The target is the probable septum site-determining protein MinC from a Syntrophomonadaceae bacterium.

Target sequence: MFIEVKDYKSFTELQTAITDQLINSDNYSLGTPVYLDIGRNYMTNKQKRQIEDVLLDHGLHLKEIISRSMISQNLQEEKPLIEDMPRYESTSLICRNLRSGQKVFSYGNIVVLGDVNPGAEIIAVGNILIMGSLRGMAHAGARGDDKALIAAYRLNPTQIRIAEHITRPPDGEQGVGVHPEVARIKAGKVIIEKLKI

Starting minibinder sequence: SFFDDVFKKLQPKFKNYPADFKKNSEELIEFIKKFRKEVFEAIDESDELSEEQKKEDKKFIKFFTDFIIREIRKQQ

Co-folded model of the target and the binder:
């Protein structure tokens, strides 16, 4: 189950928004894991436990908090990214900037040492890793691997696709700082979050 | 971007590297290590990055370059 609340000014507003979404949803099963996307917000351990209690009151449990905040949400031990990445036999290394109209395809992973500018397109059957800014389009898991990921030093794409799932990241005001990010599928949706190493 | 400055310094050597990882893997690995060193220096010299951002950026650069080196060696 996926709950998204990105634009709240206080923790009380977050709690109300979650409760309202749960009251308005009549098709969830008891024990369903919840992924909570809070956008660029940060959540304390105390706040996390309060959200866990709210969800438990509805027969749900918190699986994960998804955040693009510079401040880490490391409230418990997490697996390194490398352990969650699907493995592919081949990797294409591109050591240049990609410009508008340029298209790159690989049957394996694609790694870019450079920027992917608007109008450029990168398509990989496997994972996509970009040492630079992703400002164009990237499609990982192009043959249906929904465990494929897209990671970049700066993730500001026009479009991201993983397997058949498409998203356009919101253009919002940046919080404190800019940091490396990853896009991956969670609960059937393409999610962008701070890259955890 | 500061990656552009790093690429400008390394671009002549980079254009001459072969795309075939199997034949020239050690030369590619050395290039990736030099690229990492230049990026770390650029991060340290940045006036726009906080000390926390510099730490996080270096972790990413190390992860990224270690992944590339592993992929080069795997395709031997």

All structures and binding effects described here come from computation, not from measurement.

## Design 1: F21K + E56I

In the starting binder, F21 on helix 2 rests against target L93, and E56 on helix 3 forms a salt bridge with target K194. The predicted verdict on F21K + E56I is reduced binding.

K21 finds no lasting partner, and I56 trades the salt bridge for contact with target P180. Losing either the hydrophobic cover over L93 or the charge pair could be responsible. The starting design remains the best design so far.

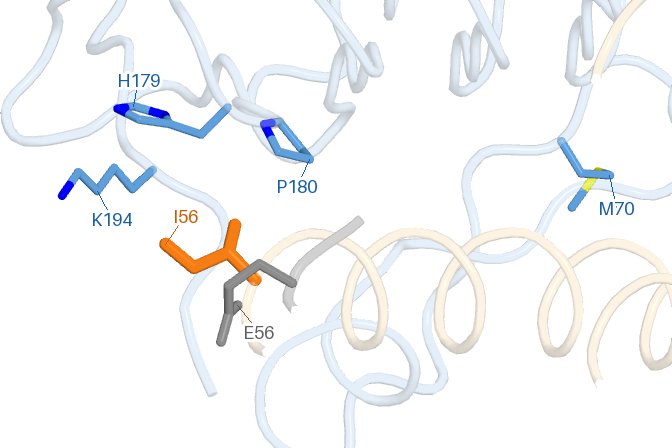
E56I near target M70, H179, P180 and K194, with the old side chain gray, the new one orange and target residues blue. Each close-up shows one of several predicted models, with close polar atoms joined by dashes; the text counts only contacts that most of the models share.

## Design 2: F3M + D66T

Binder F3, on helix 1, lies against target M131, G132 and Y153, while D66 on helix 3 has no stable contact. In the F3M + D66T variant, predicted recognition of the target is better.

M3 keeps only Y153, T66 reaches target I82, and binder Q11 gains a hydrogen bond to the backbone of target L113. Threonine plausibly suits a nonpolar neighbor better than aspartate does, though either substitution could supply the gain. Both are carried forward.

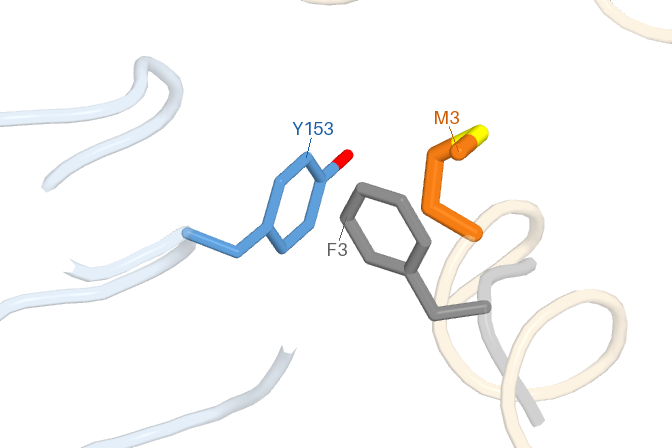
F3M beside target Y153, with the old binder overlaid on the new pose.

## Design 3: F60V + F64I

Both rings sit on helix 3. F60 contacts target M131, A152, Y153, P180 and L195, and F64 covers target V111, L113 and L129 through M131. For F60V + F64I, we'd expect binding to be much weaker than that of the best design so far.

The binder moves on the target, leaving V60 against Y153, P180 and I197, and I64 against M131 and P180. Shrinking two central side chains together probably removes too much hydrophobic support.

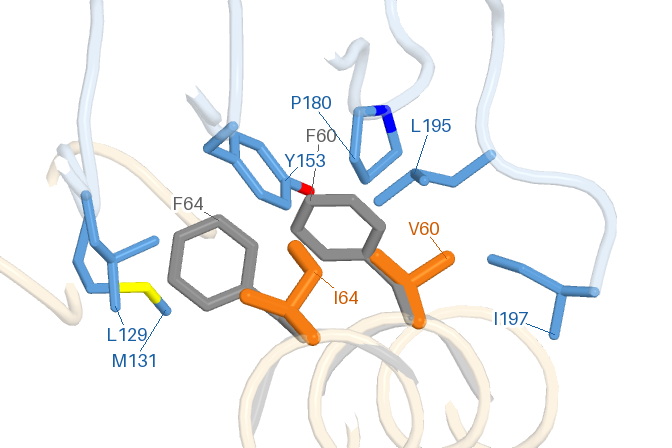
F60V + F64I among target L129, M131, Y153, P180, L195 and I197, with the old binder overlaid.

## Design 4: D4S + F64V

Binder D4, on helix 1, has no persistent partner at this stage, and F64 spans the target patch from V111 to M131. D4S + F64V is predicted to render the binder more potent at binding the target.

S4 grazes target N97 and D115, and V64 retains L129 and M131. Binder M3, F7 and L28 pick up target M131, L113 and L93, respectively. Serine may relieve repulsion near D115, and the smaller valine may let its neighbors settle, but their shares cannot be separated. This becomes the best design so far.

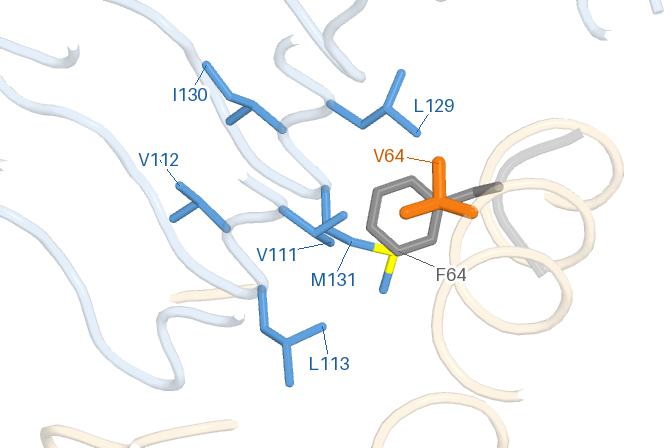
F64V facing target V111, L113, L129, I130 and M131.

## Design 5: Q53M + E56L

On helix 3, Q53 hydrogen-bonds to the backbone of target V178, and E56 now only brushes target P180 and K194. The computed verdict on Q53M + E56L is sharply reduced binding.

M53 touches V178 but cannot keep the hydrogen bond, and L56 meets target H179, P180, K196 and I197. The binder repositions, breaking the salt bridge from its D57 to target R154. The added nonpolar contact apparently fails to repay the lost polar pairings.

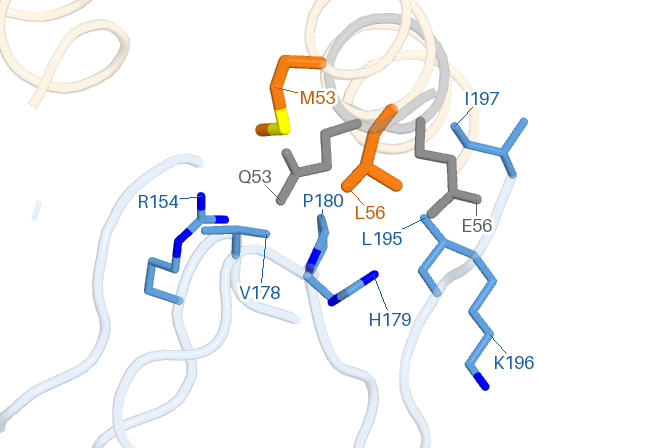
Q53M + E56L near target R154, V178, H179, P180, K196 and I197.

## Design 6: I32L + L49W

Binder I32, on helix 2, touches target L93, and L49, in a loop, skims target Y153 and R154. In the I32L + L49W variant, modelled recognition of the target is poorer.

L32 makes only glancing contact with target L113, as does W49 with R154, and binder F35 loses L113. The tryptophan seems to add bulk without finding a pocket, while helix 2 may fit less snugly.

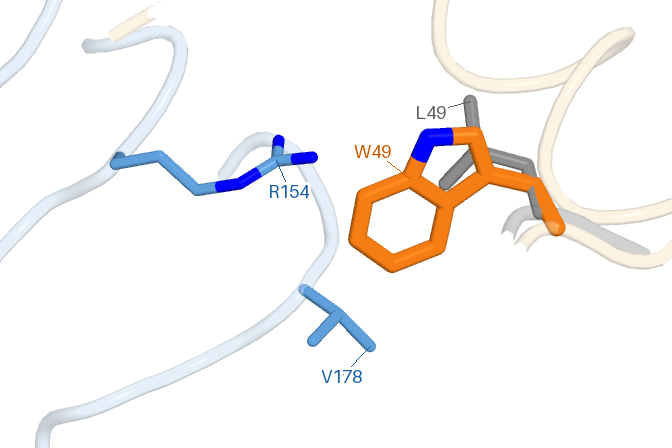
L49W near target R154 and V178, with the old binder overlaid.

## Design 7: F21V + E56H

Binder F21 lies along target T91, S92 and L93, while E56 sits loosely by target P180 and K194. For F21V + E56H, we'd expect weaker binding than for the best design so far.

H56 contacts P180, but V21 does not hold on to the target. Both valine and lysine at position 21 give up the L93 strand, suggesting that a large hydrophobic side chain is needed to reach it. Each comes with a change at 56, however, so neither test is clean.

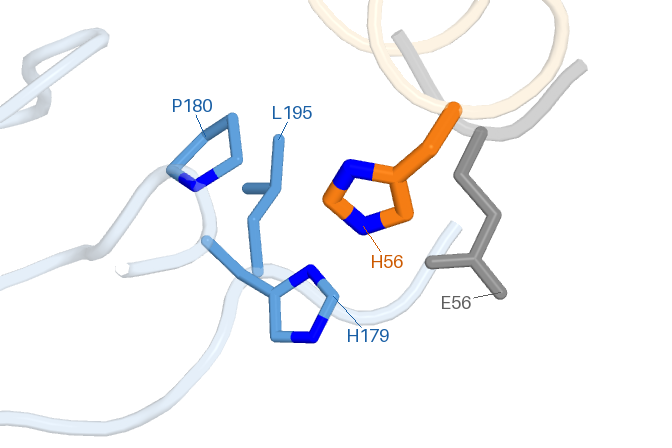
F21V + E56H at position 56, near target H179, P180 and L195, with the old binder overlaid.

## Design 8: E56M + D57E

Binder E56 is lightly engaged, whereas D57 rests on target Y153, hydrogen-bonds to it and forms a salt bridge with target R154. E56M + D57E is predicted to make the binder less potent at binding the target.

M56 meets target P180. E57 still touches Y153 but loses both polar bonds, and the binder sits differently. Glutamate preserves the charge, yet its extra methylene probably carries the carboxylate out of position.

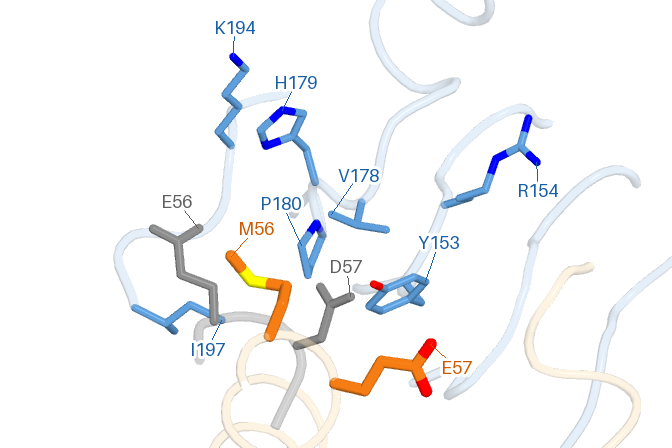
E56M + D57E near target Y153, R154, P180 and K194.

## Design 9: P12I + F67L

Binder P12, in helix 1, makes no regular target contact, while F67 on helix 3 nestles among target M85, V111 and L129. The predicted verdict on P12I + F67L is greatly reduced binding.

I12 stays unengaged, and L67 ends up against target L149 as the binder is displaced. Leucine may be unable to fill the ring's place, although replacing a proline could also reshape helix 1.

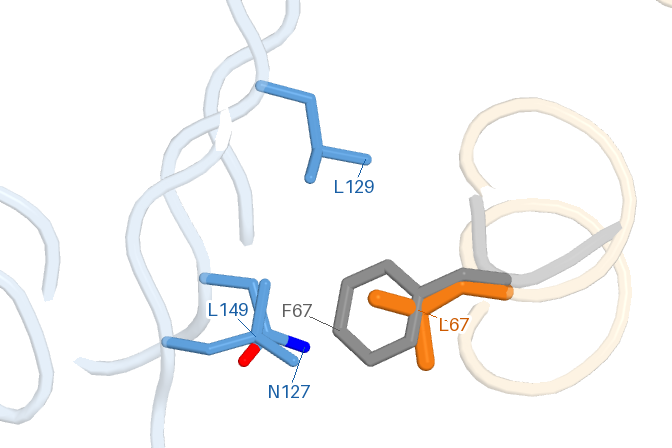
F67L near target N127, L129 and L149, with the old binder overlaid.

## Design 10: I43P + V64A

Binder I43, on helix 2, lightly touches target Y153, and V64 contacts target L129 and M131. In the I43P + V64A variant, predicted recognition of the target is far poorer.

P43 loses its contact. A64 keeps both partners, but binder F60 loses target I130 and A151. Proline lacks the backbone NH that a helix uses for hydrogen bonding and may distort helix 2; alanine may also leave a gap at the center of the interface.

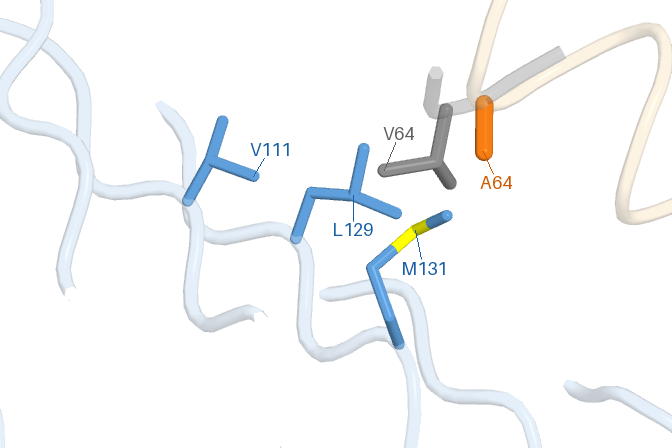
V64A facing target V111, L129 and M131.

## Design 11: S1H + T65F

The binder's N-terminal S1 hydrogen-bonds to target D115, and T65 on helix 3 touches target M131. For S1H + T65F, we'd expect binding on par with the best design so far.

H1 lets go of D115, and F65 simply keeps M131. The terminal hydrogen bonds may be worth little, and the larger ring finds no additional partner. Neither substitution is kept.

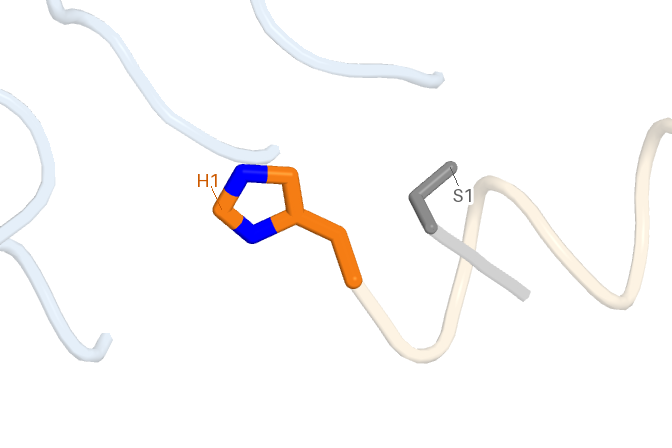
S1H with the old binder overlaid and no target residue close enough to be drawn.

## Design 12: L28V + F67I

Binder L28, on helix 2, leans on target L93, and F67 contacts target M85, V111 and L129. L28V + F67I renders the binder far less potent at binding the target in the prediction.

V28 falls short of the target. I67 touches I82, M85 and L129 but misses V111. The binder shifts, breaking the links from its D57 to target R154 and its E71 to target T91. Both aliphatic replacements of F67 accompany a displaced binder, which suggests that the ring helps seat helix 3, though neither is tested alone.

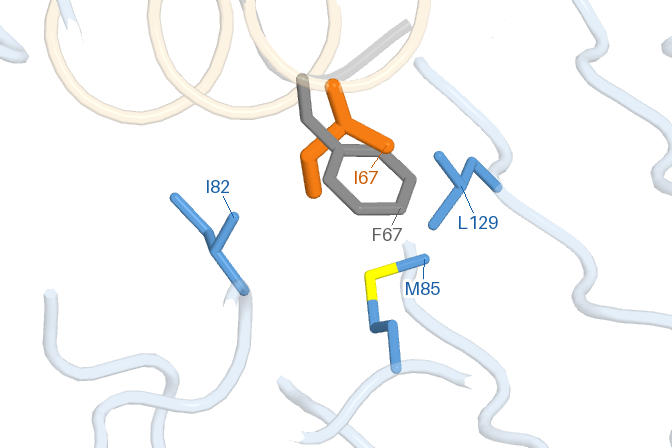
F67I among target I82, M85 and L129, with the old binder overlaid.

## Design 13: V64I + I68M

On helix 3, V64 meets target L129 and M131, and I68 bridges target L93 and V111. The modelled verdict on V64I + I68M is reduced binding.

I64 has the same partners as valine, while M68 retains only V111. Binder F60 loses target I130 and A151, and the D57 salt bridge opens. The altered shapes may disturb the seating of helix 3, but size alone cannot explain it, since the starting binder accommodates phenylalanine at 64.

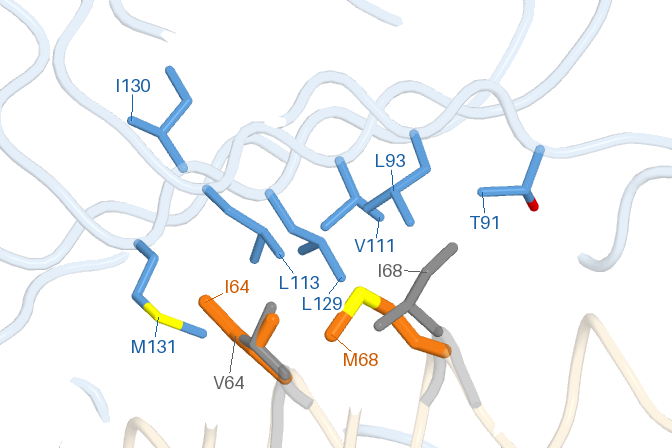
V64I + I68M facing target L93, V111, L129 and M131.

## Design 14: F7L + T65S

Binder F7, on helix 1, covers target C95, R96, L113 and G114, and T65 touches target M131. In the F7L + T65S variant, predicted recognition of the target is intact.

L7 keeps L113 and G114 and adds M131, while S65 disengages. Leucine appears to be an adequate hydrophobic stand-in, and position 65 seems tolerant of both large and small residues. The best design so far is unchanged.

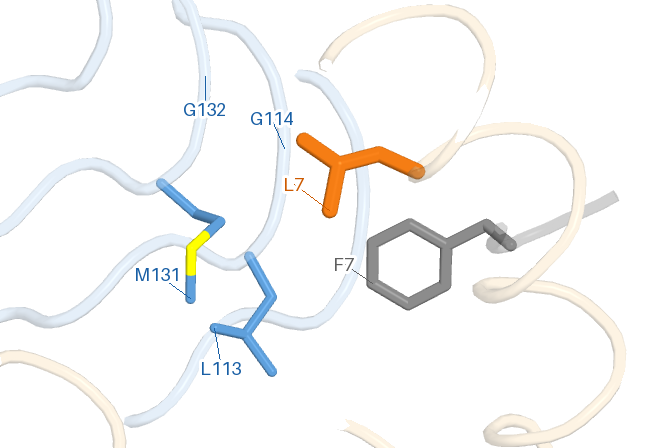
F7L beside target L113, G114, M131 and G132.

## Design 15: E56I + I68T

Binder E56 has only faint contact with target P180 and K194, and I68 rests on target L93 and V111. For E56I + I68T, we'd expect stronger binding than for the best design so far.

I56 settles against P180, and T68 keeps L93. Binder F63 gains target M85, and F67 gains target N109. These two gains also appear in designs that do not improve, so the contacts explain the result only partly. E56I is present in design 1 too, which casts suspicion on F21K there, although the backgrounds differ. Both new substitutions are carried forward.

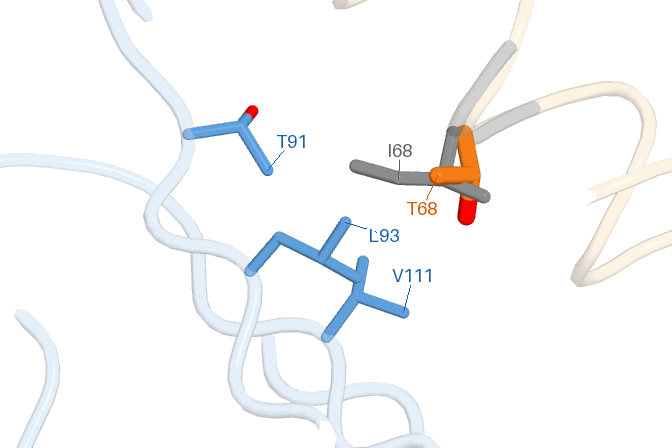
I68T beside target T91, L93 and V111.

## Design 16: S1D + I61V

Binder S1 now has no consistent partner, and I61 on helix 3 contacts target M131. S1D + I61V is predicted to leave the binder neither more nor less potent at binding the target.

D1 forms a hydrogen bond with target S133 and a salt bridge with target R135, and V61 retains M131. Polar bonds at a mobile terminus may earn little because they compete with water, or their benefit may be offset as binder M3 loses M131. The pair is not adopted.

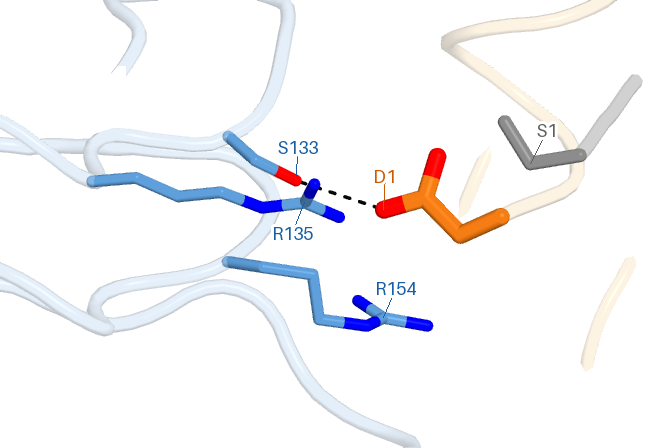
S1D near target S133, R135 and R154.

## Design 17: Q11E + F35E

Binder Q11, on helix 1, lies against target C95 and R96 and hydrogen-bonds to N97 and the L113 backbone. F35, on helix 2, covers target L113 and M131. The predicted verdict on Q11E + F35E is reduced binding.

Neither glutamate holds a contact, and binder F14 and L28 lose target L93. Glutamate lacks glutamine's hydrogen-bond donor, and its charge is a poor match for the nonpolar surface under F35, so both substitutions plausibly contribute.

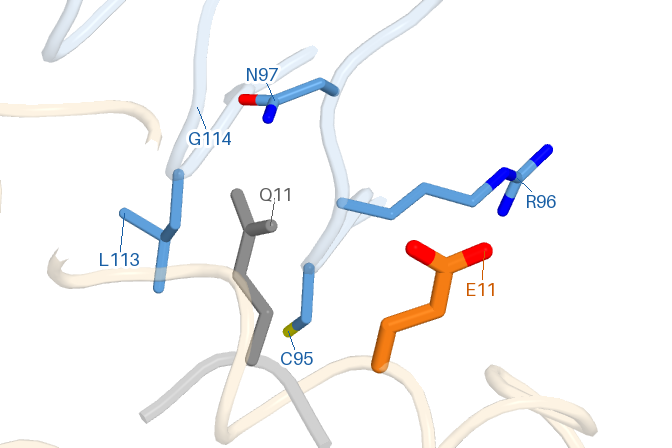
Q11E near target C95, R96, N97 and L113.

## Design 18: M3V + I61W

Binder M3 contacts target M131 and Y153, and I61 also touches M131. In the M3V + I61W variant, computed recognition of the target is much poorer.

V3 meets target G132 and Y153, W61 takes up M131 and Y153, and binder F7 loses target G114, D115 and M131. The bulky indole may crowd a space shared with helix 1, though the shorter residue at 3 could also matter.

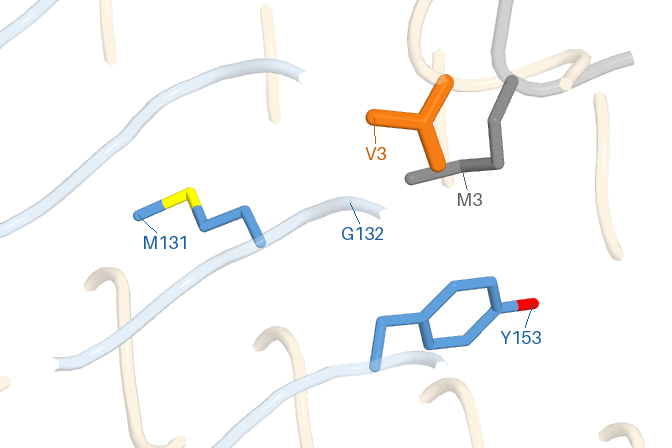
M3V near target M131, G132 and Y153, with the old binder overlaid.

## The final design

Design 15 is the best overall, carrying F3M + D4S + E56I + F64V + D66T + I68T. Its interface is modelled with confidence, and its predicted binding is far better than that of the starting binder.

Final sequence: SFMSDVFKKLQPKFKNYPADFKKNSEELIEFIKKFRKEVFEAIDESDELSEEQKKIDKKFIKFVTTFTIREIRKQQ

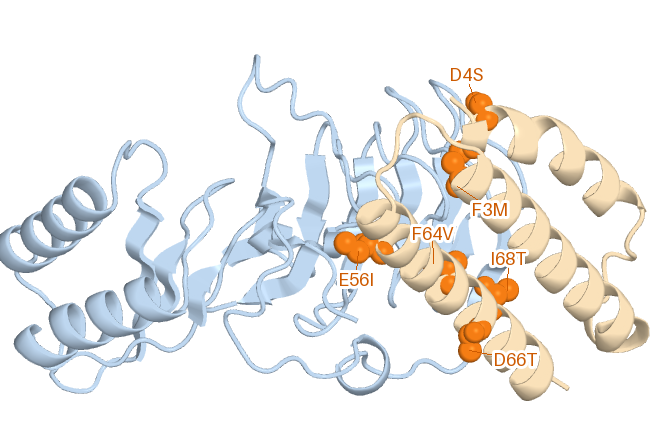
The final complex, with the target pale blue, the binder pale orange and side chains that differ from the start as orange spheres.

The predictions favor a hydrophobic face on helix 3, anchored by binder F60 between target M131, Y153 and P180, F63 against target L81 and I82, and F67 against target M85, V111 and L129. Smaller residues fit between the rings: valine at 64, isoleucine or valine at 61 and threonine at 68, with isoleucine at 56 alongside. From the other helices, binder M3, F7, F14, F21, L28 and F35 cover target L93, L113 and M131, with leucine also tolerated at 7.

They also favor precisely placed polar groups: binder D57 for target Y153 and R154, Q11 for target N97 and the L113 backbone, and E71 for target T91. Positions 1 and 65 appear permissive.

Because substitutions come in pairs, the cautions are inferences. The predictions argue against shrinking the rings at 21, 60 or 67, lengthening D57, putting charge at 21 or 35, placing tryptophan at 61, and combining proline at 43 with alanine at 64.